The starting design is an antibody Fv modelled against a type III secretion system needle protein of the YscE family from Tibeticola.

Target: MHPTIDLPAQATQPGPTSVTTASDIPKLIAALEGCLHPRAQRLRACLEREPQGAELERVRIEVLGLLTLSFGRREALRRLE

Starting design: VH: EVQLVESGGGLVQPGGSLRLSCAASGFTFSDITRHWVRQAPGKGLEWVGWIRASSGSTDYADSVKGRFTISADTSKNTAYLQMNSLRAEDTAVYYCARIDIGIDYWGQGTLVTVSS VL: DIQMTQSPSSLSASVGDRVTITCRASQDIYGLLAWYQQKPGKAPKLLIYSADRLESGVPSRFSGSGSGTDFTLTISSLQPEDFATYYCQQAFGDPYTFGQGTKVEIK

Structure prediction before any mutation:
Amino acid sequence: MHPTIDLPAQATQPGPTSVTTASDIPKLIAALEGCLHPRAQRLRACLEREPQGAELERVRIEVLGLLTLSFGRREALRRLE
Amino acid sequence: EVQLVESGGGLVQPGGSLRLSCAASGFTFSDITRHWVRQAPGKGLEWVGWIRASSGSTDYADSVKGRFTISADTSKNTAYLQMNSLRAEDTAVYYCARIDIGIDYWGQGTLVTVSS
Amino acid sequence: DIQMTQSPSSLSASVGDRVTITCRASQDIYGLLAWYQQKPGKAPKLLIYSADRLESGVPSRFSGSGSGTDFTLTISSLQPEDFATYYCQQAFGDPYTFGQGTKVEIK
Repeated sequence: MHPTIDLPAQATQPGPTSVTTASDIPKLIAALEGCLHPRAQRLRACLEREPQGAELERVRIEVLGLLTLSFGRREALRRLE
Repeated sequence: EVQLVESGGGLVQPGGSLRLSCAASGFTFSDITRHWVRQAPGKGLEWVGWIRASSGSTDYADSVKGRFTISADTSKNTAYLQMNSLRAEDTAVYYCARIDIGIDYWGQGTLVTVSS
Repeated sequence: DIQMTQSPSSLSASVGDRVTITCRASQDIYGLLAWYQQKPGKAPKLLIYSADRLESGVPSRFSGSGSGTDFTLTISSLQPEDFATYYCQQAFGDPYTFGQGTKVEIK
């Protein structure tokens, strides 16, 4: 049984590649730089615990939402590309 | 206890101006965005605009851009909506909200009636 | 702007029924979708954020699902206090937009 999955790029997401993997975690943490929203610390801490699979994707969604709220859509996407 | 309280609503003639206030109590979150959302009688919710307290940056719906201005006084934990050149279609209950994708705090709303 | 289309506009249901409301975005919103409940004369109340995350204090009979452009709010067993109007909202921004609402009425 080979549980490793290498999915193709998600054509509907601008910026980052299709599958959120552990290699994306440093970028997600860096994207939160300068974000003063109280939730940013919780998200950084969560990312530092190296979530996997579906949980990592949910954290990525929350990071994008927080960046959009804090900096606007355009800057949020730039930080994650 | 966390509260958002809108005030300043009332009756105004078309072309007039009105300033709404949104006072927060029970917390201090200088880095949390404040939103204005309105609801015309019997209609759905319409986002009006927001202010990012940390930078003072604002954005507005096209329907109000150029006529409405959002500001904040962080020392008073209060956000403001300055409404100019009011039109009949601006008649609505105006809500102040501290919304992100998690915690949801809405005021009870203040009614603005623009009668022709 | 990102348009949010809810379906149906209204429905009638009985206590105990399973209720499903759908919301379609005019473009990908990357899972940034919220659901609100509003009762007459009251401010909206957040139920679901990030498409499928239940807000604290919201009963577990409420659930959300979906991705891309298509999202669903489900009430597994409708209760008397659930008769209200429900709105979806995209939280991707610029501008933030709501669906037109779905009124859930007693049959």

Binder residues are marked HC (heavy chain) or LC (light chain) and numbered sequentially along each chain. All structures and effects on binding described here come from structure prediction, not from experiments.

The Fv sits on a mostly helical surface. HC D31 and I32 lie against target L36 and P38, HC D100 pairs with target R39, and HC T33 and R52 hydrogen-bond to the backbone of target L69 and S70. LC D52 and R53 form salt bridges with target R58 and E62, while LC Y30, L32 and F92 gather around target L64.

The first step is LC F92M, in CDR-L3, where the phenylalanine touches target L64, R73 and L77. Predicted affinity rises, and the variant becomes the parent, the design on which further substitutions are made. Methionine keeps R73 and L77 but releases L64, and LC Y30 now reaches L77. The flexible chain may adapt to this surface better than the phenyl ring.

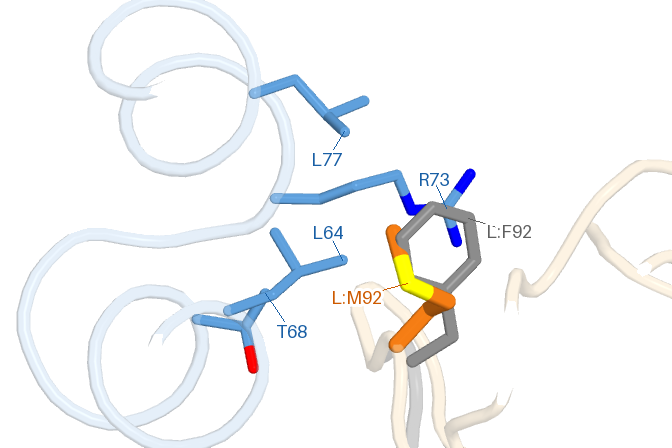
LC F92M with target L64, T68, R73 and L77; close-ups show the old side chain in gray, the new one in orange and target residues in blue. Each close-up shows one of several predicted models, with close polar atoms joined by dashes; the text counts only contacts that most of the models share.

HC I32Y + I101L replaces two isoleucines, the first resting on target H37 in this parent and the second on R39 and E62. The modelled interface improves, and both substitutions are kept. The tyrosine spans target H37 and P38, while the leucine adds G65 and L66 to the earlier contacts. Broader packing probably helps, though the contributions cannot be separated.

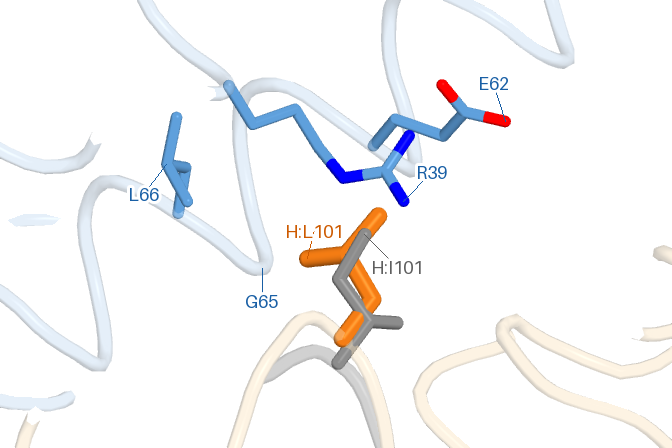
HC I101L with target R39, E62, G65 and L66.

HC D100F + LC D52Y removes two aspartates. HC D100 hydrogen-bonds to target H37 and pairs with R39, and LC D52 pairs with R58. Predicted affinity falls sharply, so the parent stays. The rings lie against the same residues, with the phenylalanine also reaching L66, but both salt bridges are gone. Aromatic packing seems a poor replacement for charge pairing at one or both arginines.

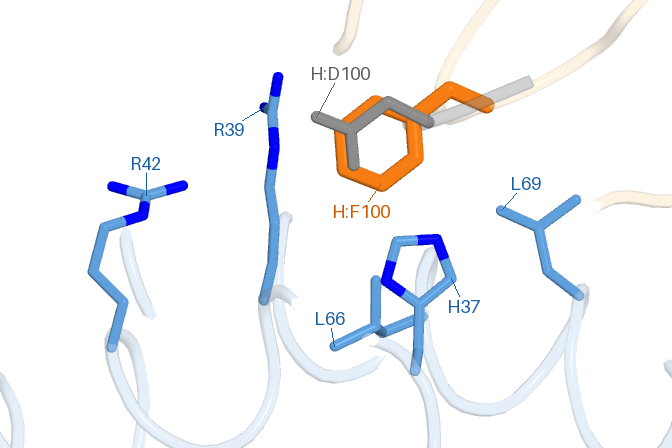
HC D100F with target H37, R39, R42, L66 and L69.

In HC I99T + LC A91Y, the outgoing isoleucine contacts target L69 and the alanine only grazes T68. The variant scores above the parent and replaces it. HC T99 makes a backbone hydrogen bond to target H37. LC Y91 covers target G65 and L69 and makes a backbone hydrogen bond to T68, and HC W50 gains target F71 and G72. The tyrosine plausibly fills space over the helix, where glycine leaves room for a ring, although the threonine may share the credit.

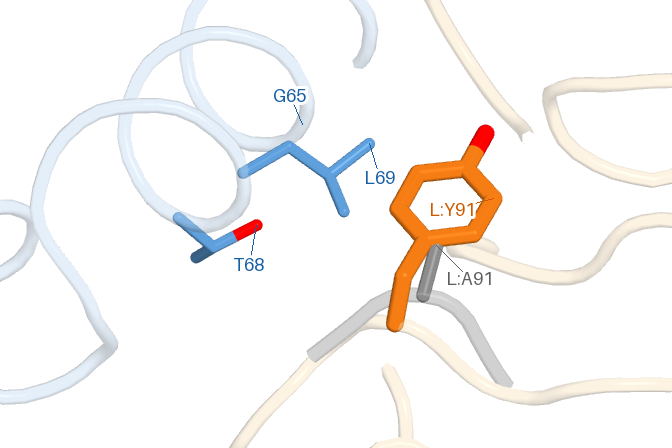
LC A91Y with target G65, T68 and L69.

LC M92W + D94K alters the methionine on target R73 and L77 and an aspartate at the fringe of R73. Predicted affinity is about the same, and the parent is retained. Tryptophan adds target P16, L64 and T68, lysine finds no lasting partner, and HC R52 loses its hydrogen bond to target S70. Gains and losses may cancel.

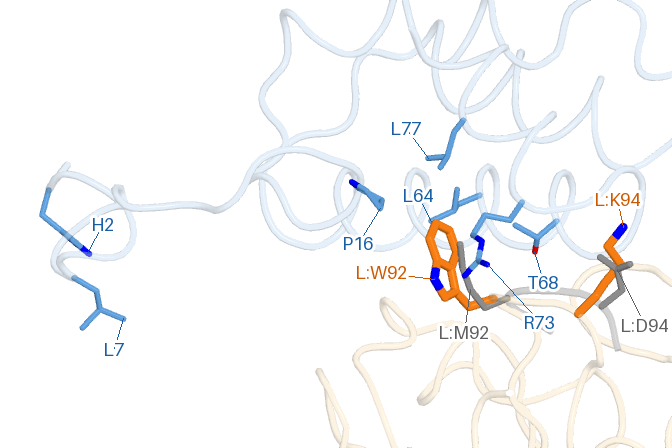
LC M92W + D94K with target residues including P16, L64, T68, R73 and L77.

LC Y91A + Y96T removes two CDR-L3 tyrosines, both touching target L69 and hydrogen-bonded to T68. Predicted affinity decreases, and the pair is dropped. Neither small residue holds a contact, the pose shifts, and HC W50 leaves target F71 and G72. Together, the rings appear to anchor the Fv on the helix.

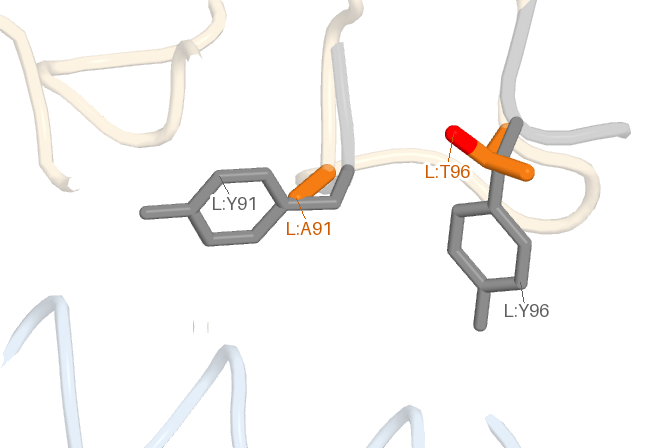
LC Y91A + Y96T, with the old binder laid onto the new pose and no target residue close enough to be drawn.

The next step applies LC M92W alone, again replacing the methionine on target R73 and L77. The variant scores about level with the parent and is not adopted. Tryptophan extends to target Q13, L64 and T68, but the HC R52 bond to target S70 and the LC Y96 contact with target L69 disappear. The larger ring seems to fit at the expense of contacts elsewhere.

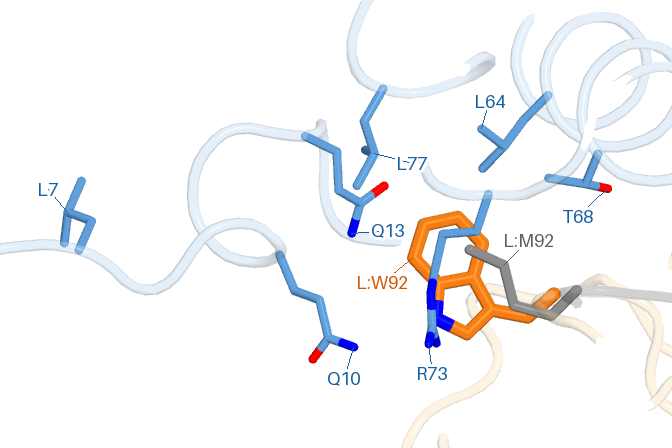
LC M92W with target residues including Q13, L64, T68, R73 and L77.

HC Y32I + LC L32I puts isoleucine in place of the tyrosine on target H37 and P38 and the leucine on target L64 and G65. The modelled interface deteriorates markedly, leaving the parent in place. LC I32 keeps its contacts and adds target I61, but HC I32 only brushes target S70. The pose shifts, and HC D31 and T99 lose their hold on target L36 and H37. Release of this loop is a plausible cause, though either substitution could drive the movement.

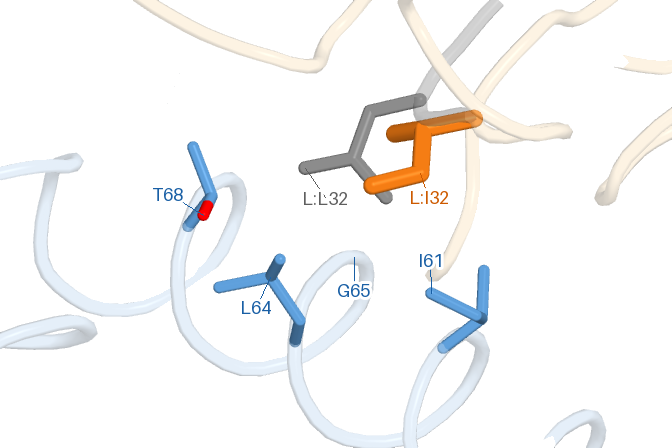
LC L32I with target I61, L64, G65 and T68.

LC G93D adds an acidic side chain where glycine makes only slight contact with target R73. Predicted affinity is lower, and glycine stays. The aspartate does form a salt bridge with R73, but LC Y96 and HC R52 lose their hydrogen bonds to the backbone of target T68 and S70. The new ion pair may not repay the disturbance of a loop that suits glycine.

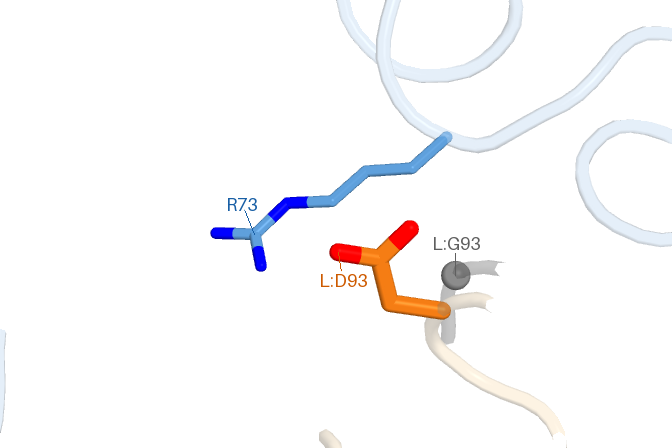
LC G93D with target R73.

HC L101I + LC G93H changes that same glycine along with the leucine lying on target R39, E62, G65 and L66. The variant scores far below the parent and is discarded. The model cannot place it reliably, so no new contacts can be read. Isoleucine at HC 101 was compatible with the starting pose, which casts some suspicion on the histidine without isolating it.

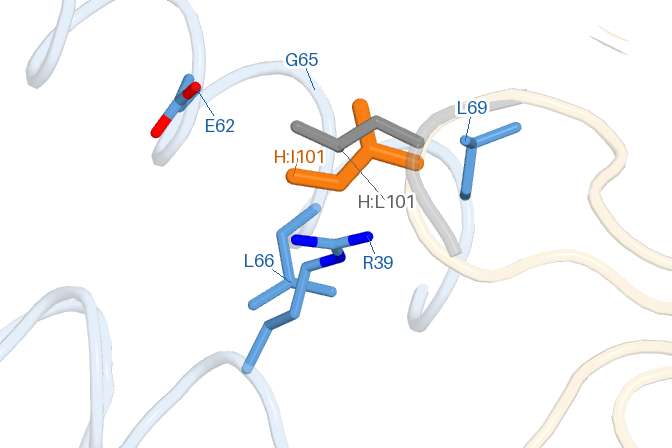
HC L101I with target R39, E62, G65, L66 and L69.

In LC R53L + Y96D, the arginine being replaced sits against the like-charged target R58, and the tyrosine engages target T68 and L69. Predicted affinity drops steeply, and neither substitution is kept. Leucine only skims target E62, aspartate makes no stable contact, and HC W50 loses target F71 and G72. Any relief of repulsion is probably outweighed by lost packing and the missing tyrosine hydrogen bond.

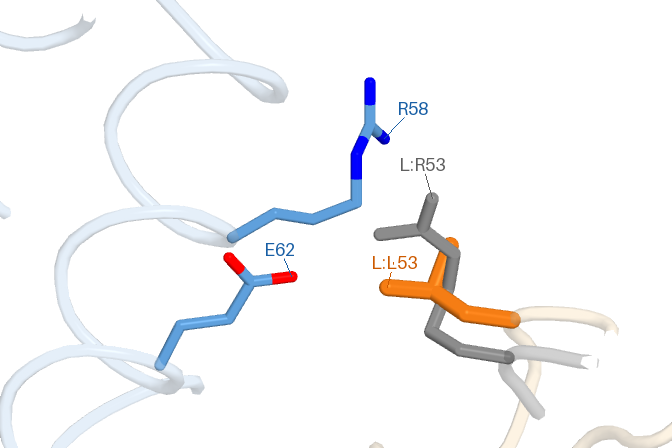
LC R53L with target R58 and E62.

LC G31L + R53W enlarges a glycine at the edge of target I61 and replaces the arginine beside target R58. Predicted affinity is much lower, and the parent stands. No dependable pose emerges. Added bulk may crowd the helix, but there are no contacts to confirm this.

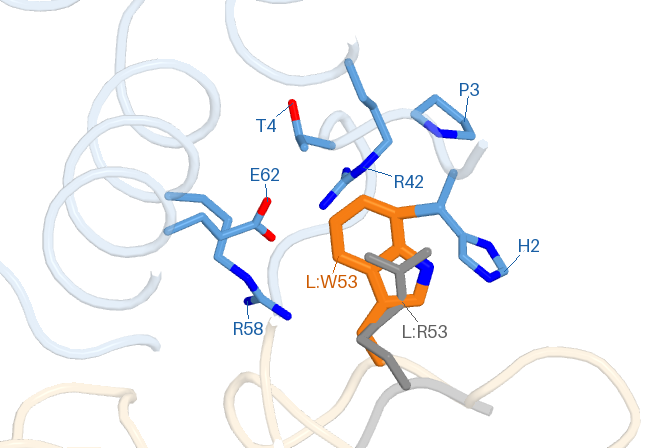
LC R53W with target residues including R42, R58 and E62.

HC L101N + LC M92F exchanges the leucine on target R39, E62, G65 and L66 and the methionine on target R73 and L77. The variant scores well below the parent and is set aside. Asparagine retains only R39, and phenylalanine only R73. Both sites lose hydrophobic packing, the likely cause, and a polar amide is a poor match for the surface at G65 and L66.

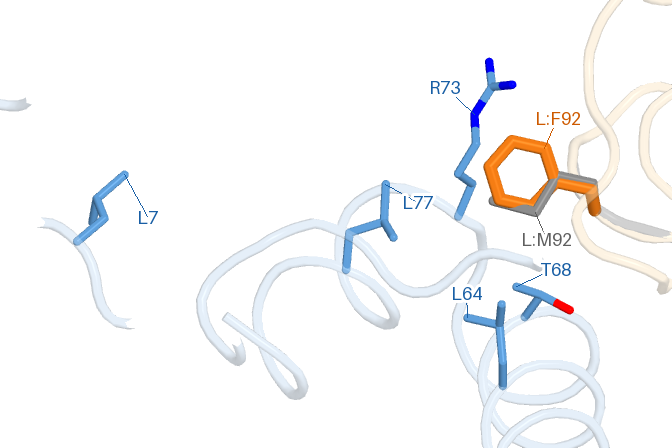
LC M92F with target L7, L64, T68, R73 and L77.

LC D94M + P95I replaces the aspartate near target R73 and a proline with no persistent target contact. The modelled interface deteriorates greatly, and the parent is kept. Neither new residue engages the target, while HC W50 loses target F71 and G72. The effect is probably indirect, since proline at this position commonly sets the shape of CDR-L3.

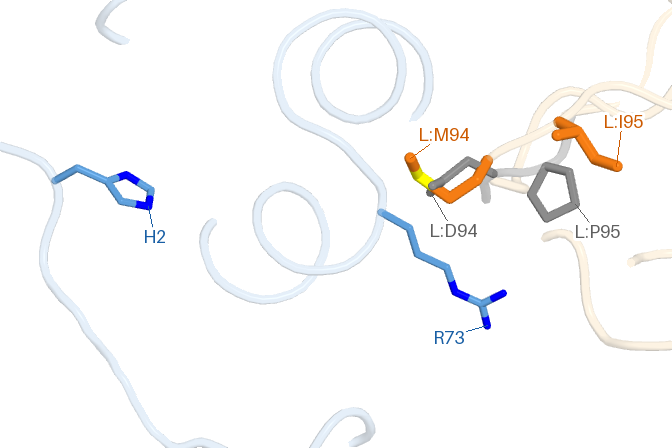
LC D94M + P95I with target H2 and R73.

HC T33F + LC L32F introduces rings at a threonine lightly touching target L69 and S70 and at the leucine on target L64 and G65. Predicted affinity decreases sharply, so the pair is not carried forward. The prediction settles on no clear pose. One or both sites may lack room for phenylalanine.

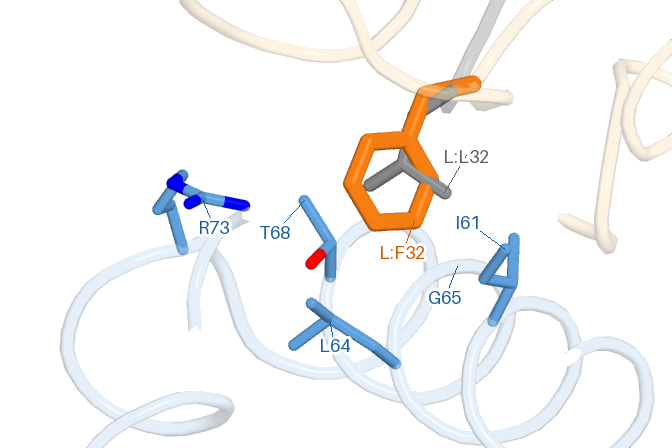
LC L32F with target I61, L64, G65, T68 and R73.

HC S30N + D100A changes a serine on the margin of target L36 and the aspartate that touches target H37 and pairs with R39. Predicted affinity is far lower, and the parent remains. The placement of the Fv becomes uncertain. As with HC D100F, the charge opposite R39 is gone, which suggests that it matters, although both variants carry a second substitution.

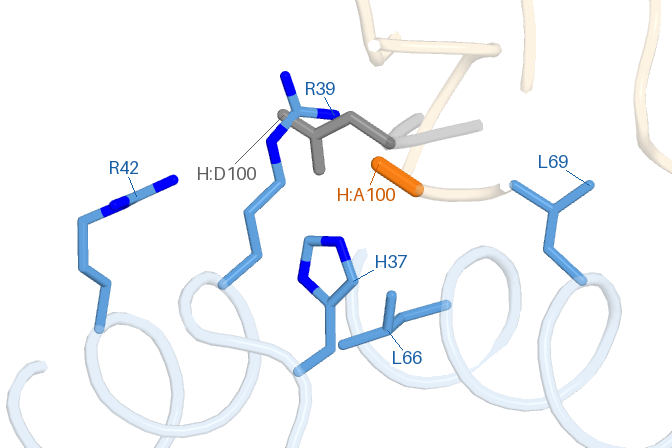
HC D100A with target H37, R39, R42, L66 and L69.

HC L101S + G102I alters neighbours in CDR-H3: the leucine across target R39, E62, G65 and L66, and a glycine just reaching target L69. The variant scores far below the parent and is dropped. Its pose is too uncertain to interpret. Serine offers little hydrophobic surface, and a branched residue in place of glycine may strain the loop.

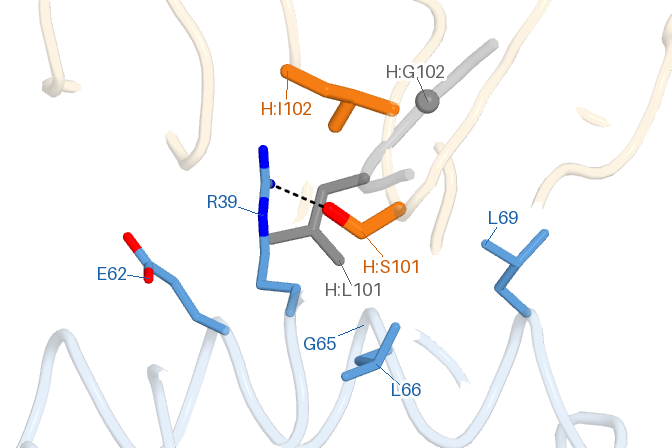
HC L101S + G102I with target R39, E62, G65, L66 and L69.

LC D94K alone reverses the charge of the aspartate bordering target R73. Predicted affinity falls, and the aspartate is retained. Lysine holds no target contact, and LC Y96 loses target L69. A positive charge near R73 may be unfavorable, but the contacts do not explain why no such penalty appears alongside LC M92W.

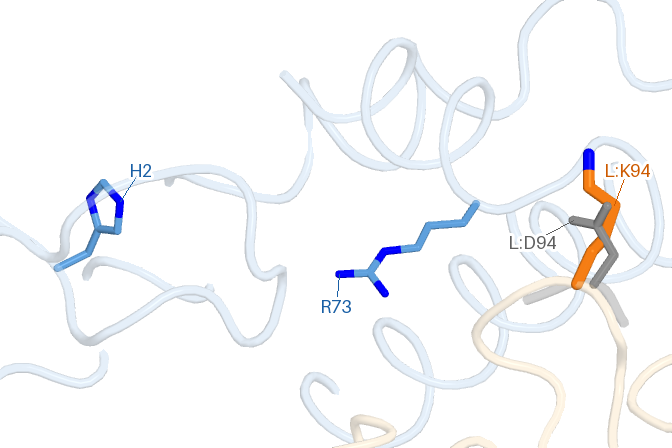
LC D94K with target H2 and R73.

The best design is the parent established in the fourth step, carrying HC I32Y + I99T + I101L and LC A91Y + F92M. Its predicted affinity is far higher than that of the starting design, and its interface is modelled with confidence.

Final design: VH: EVQLVESGGGLVQPGGSLRLSCAASGFTFSDYTRHWVRQAPGKGLEWVGWIRASSGSTDYADSVKGRFTISADTSKNTAYLQMNSLRAEDTAVYYCARTDLGIDYWGQGTLVTVSS VL: DIQMTQSPSSLSASVGDRVTITCRASQDIYGLLAWYQQKPGKAPKLLIYSADRLESGVPSRFSGSGSGTDFTLTISSLQPEDFATYYCQQYMGDPYTFGQGTKVEIK

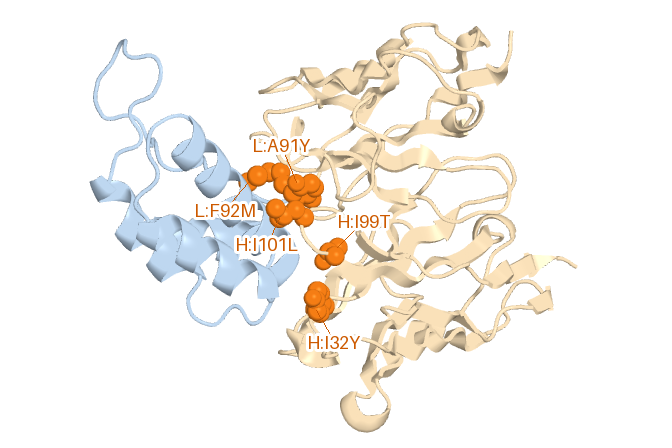
The final complex, with the target in pale blue, the binder in pale orange and side chains that differ from the start as orange spheres.

Against this target, the predictions favor hydrophobic and aromatic cover of the helix from L64 to L69, supplied by leucines at HC 101 and LC 32 and tyrosines at LC 91 and 96, which also hydrogen-bond to target T68. At target L36 to R39, they favor HC Y32 over H37 and P38, HC T99 with its backbone bond to H37, and an acid at HC 100 opposite R39. HC W50 and R52 cover target S70 to G72. Target R73 and L77 suit methionine at LC 92, with tryptophan about equal.

The predictions also favor keeping the residues that probably shape the loops: LC G93, LC P95 and HC G102. The substitutions to avoid are polar residues at HC 101, small replacements for the CDR-L3 tyrosines, loss of the aspartates at HC 100 and LC 52, and added bulk at HC 33 or LC 31, 32 and 53, though these inferences rest on paired substitutions. An extra salt bridge or wider contact need not raise predicted affinity when it displaces existing contacts.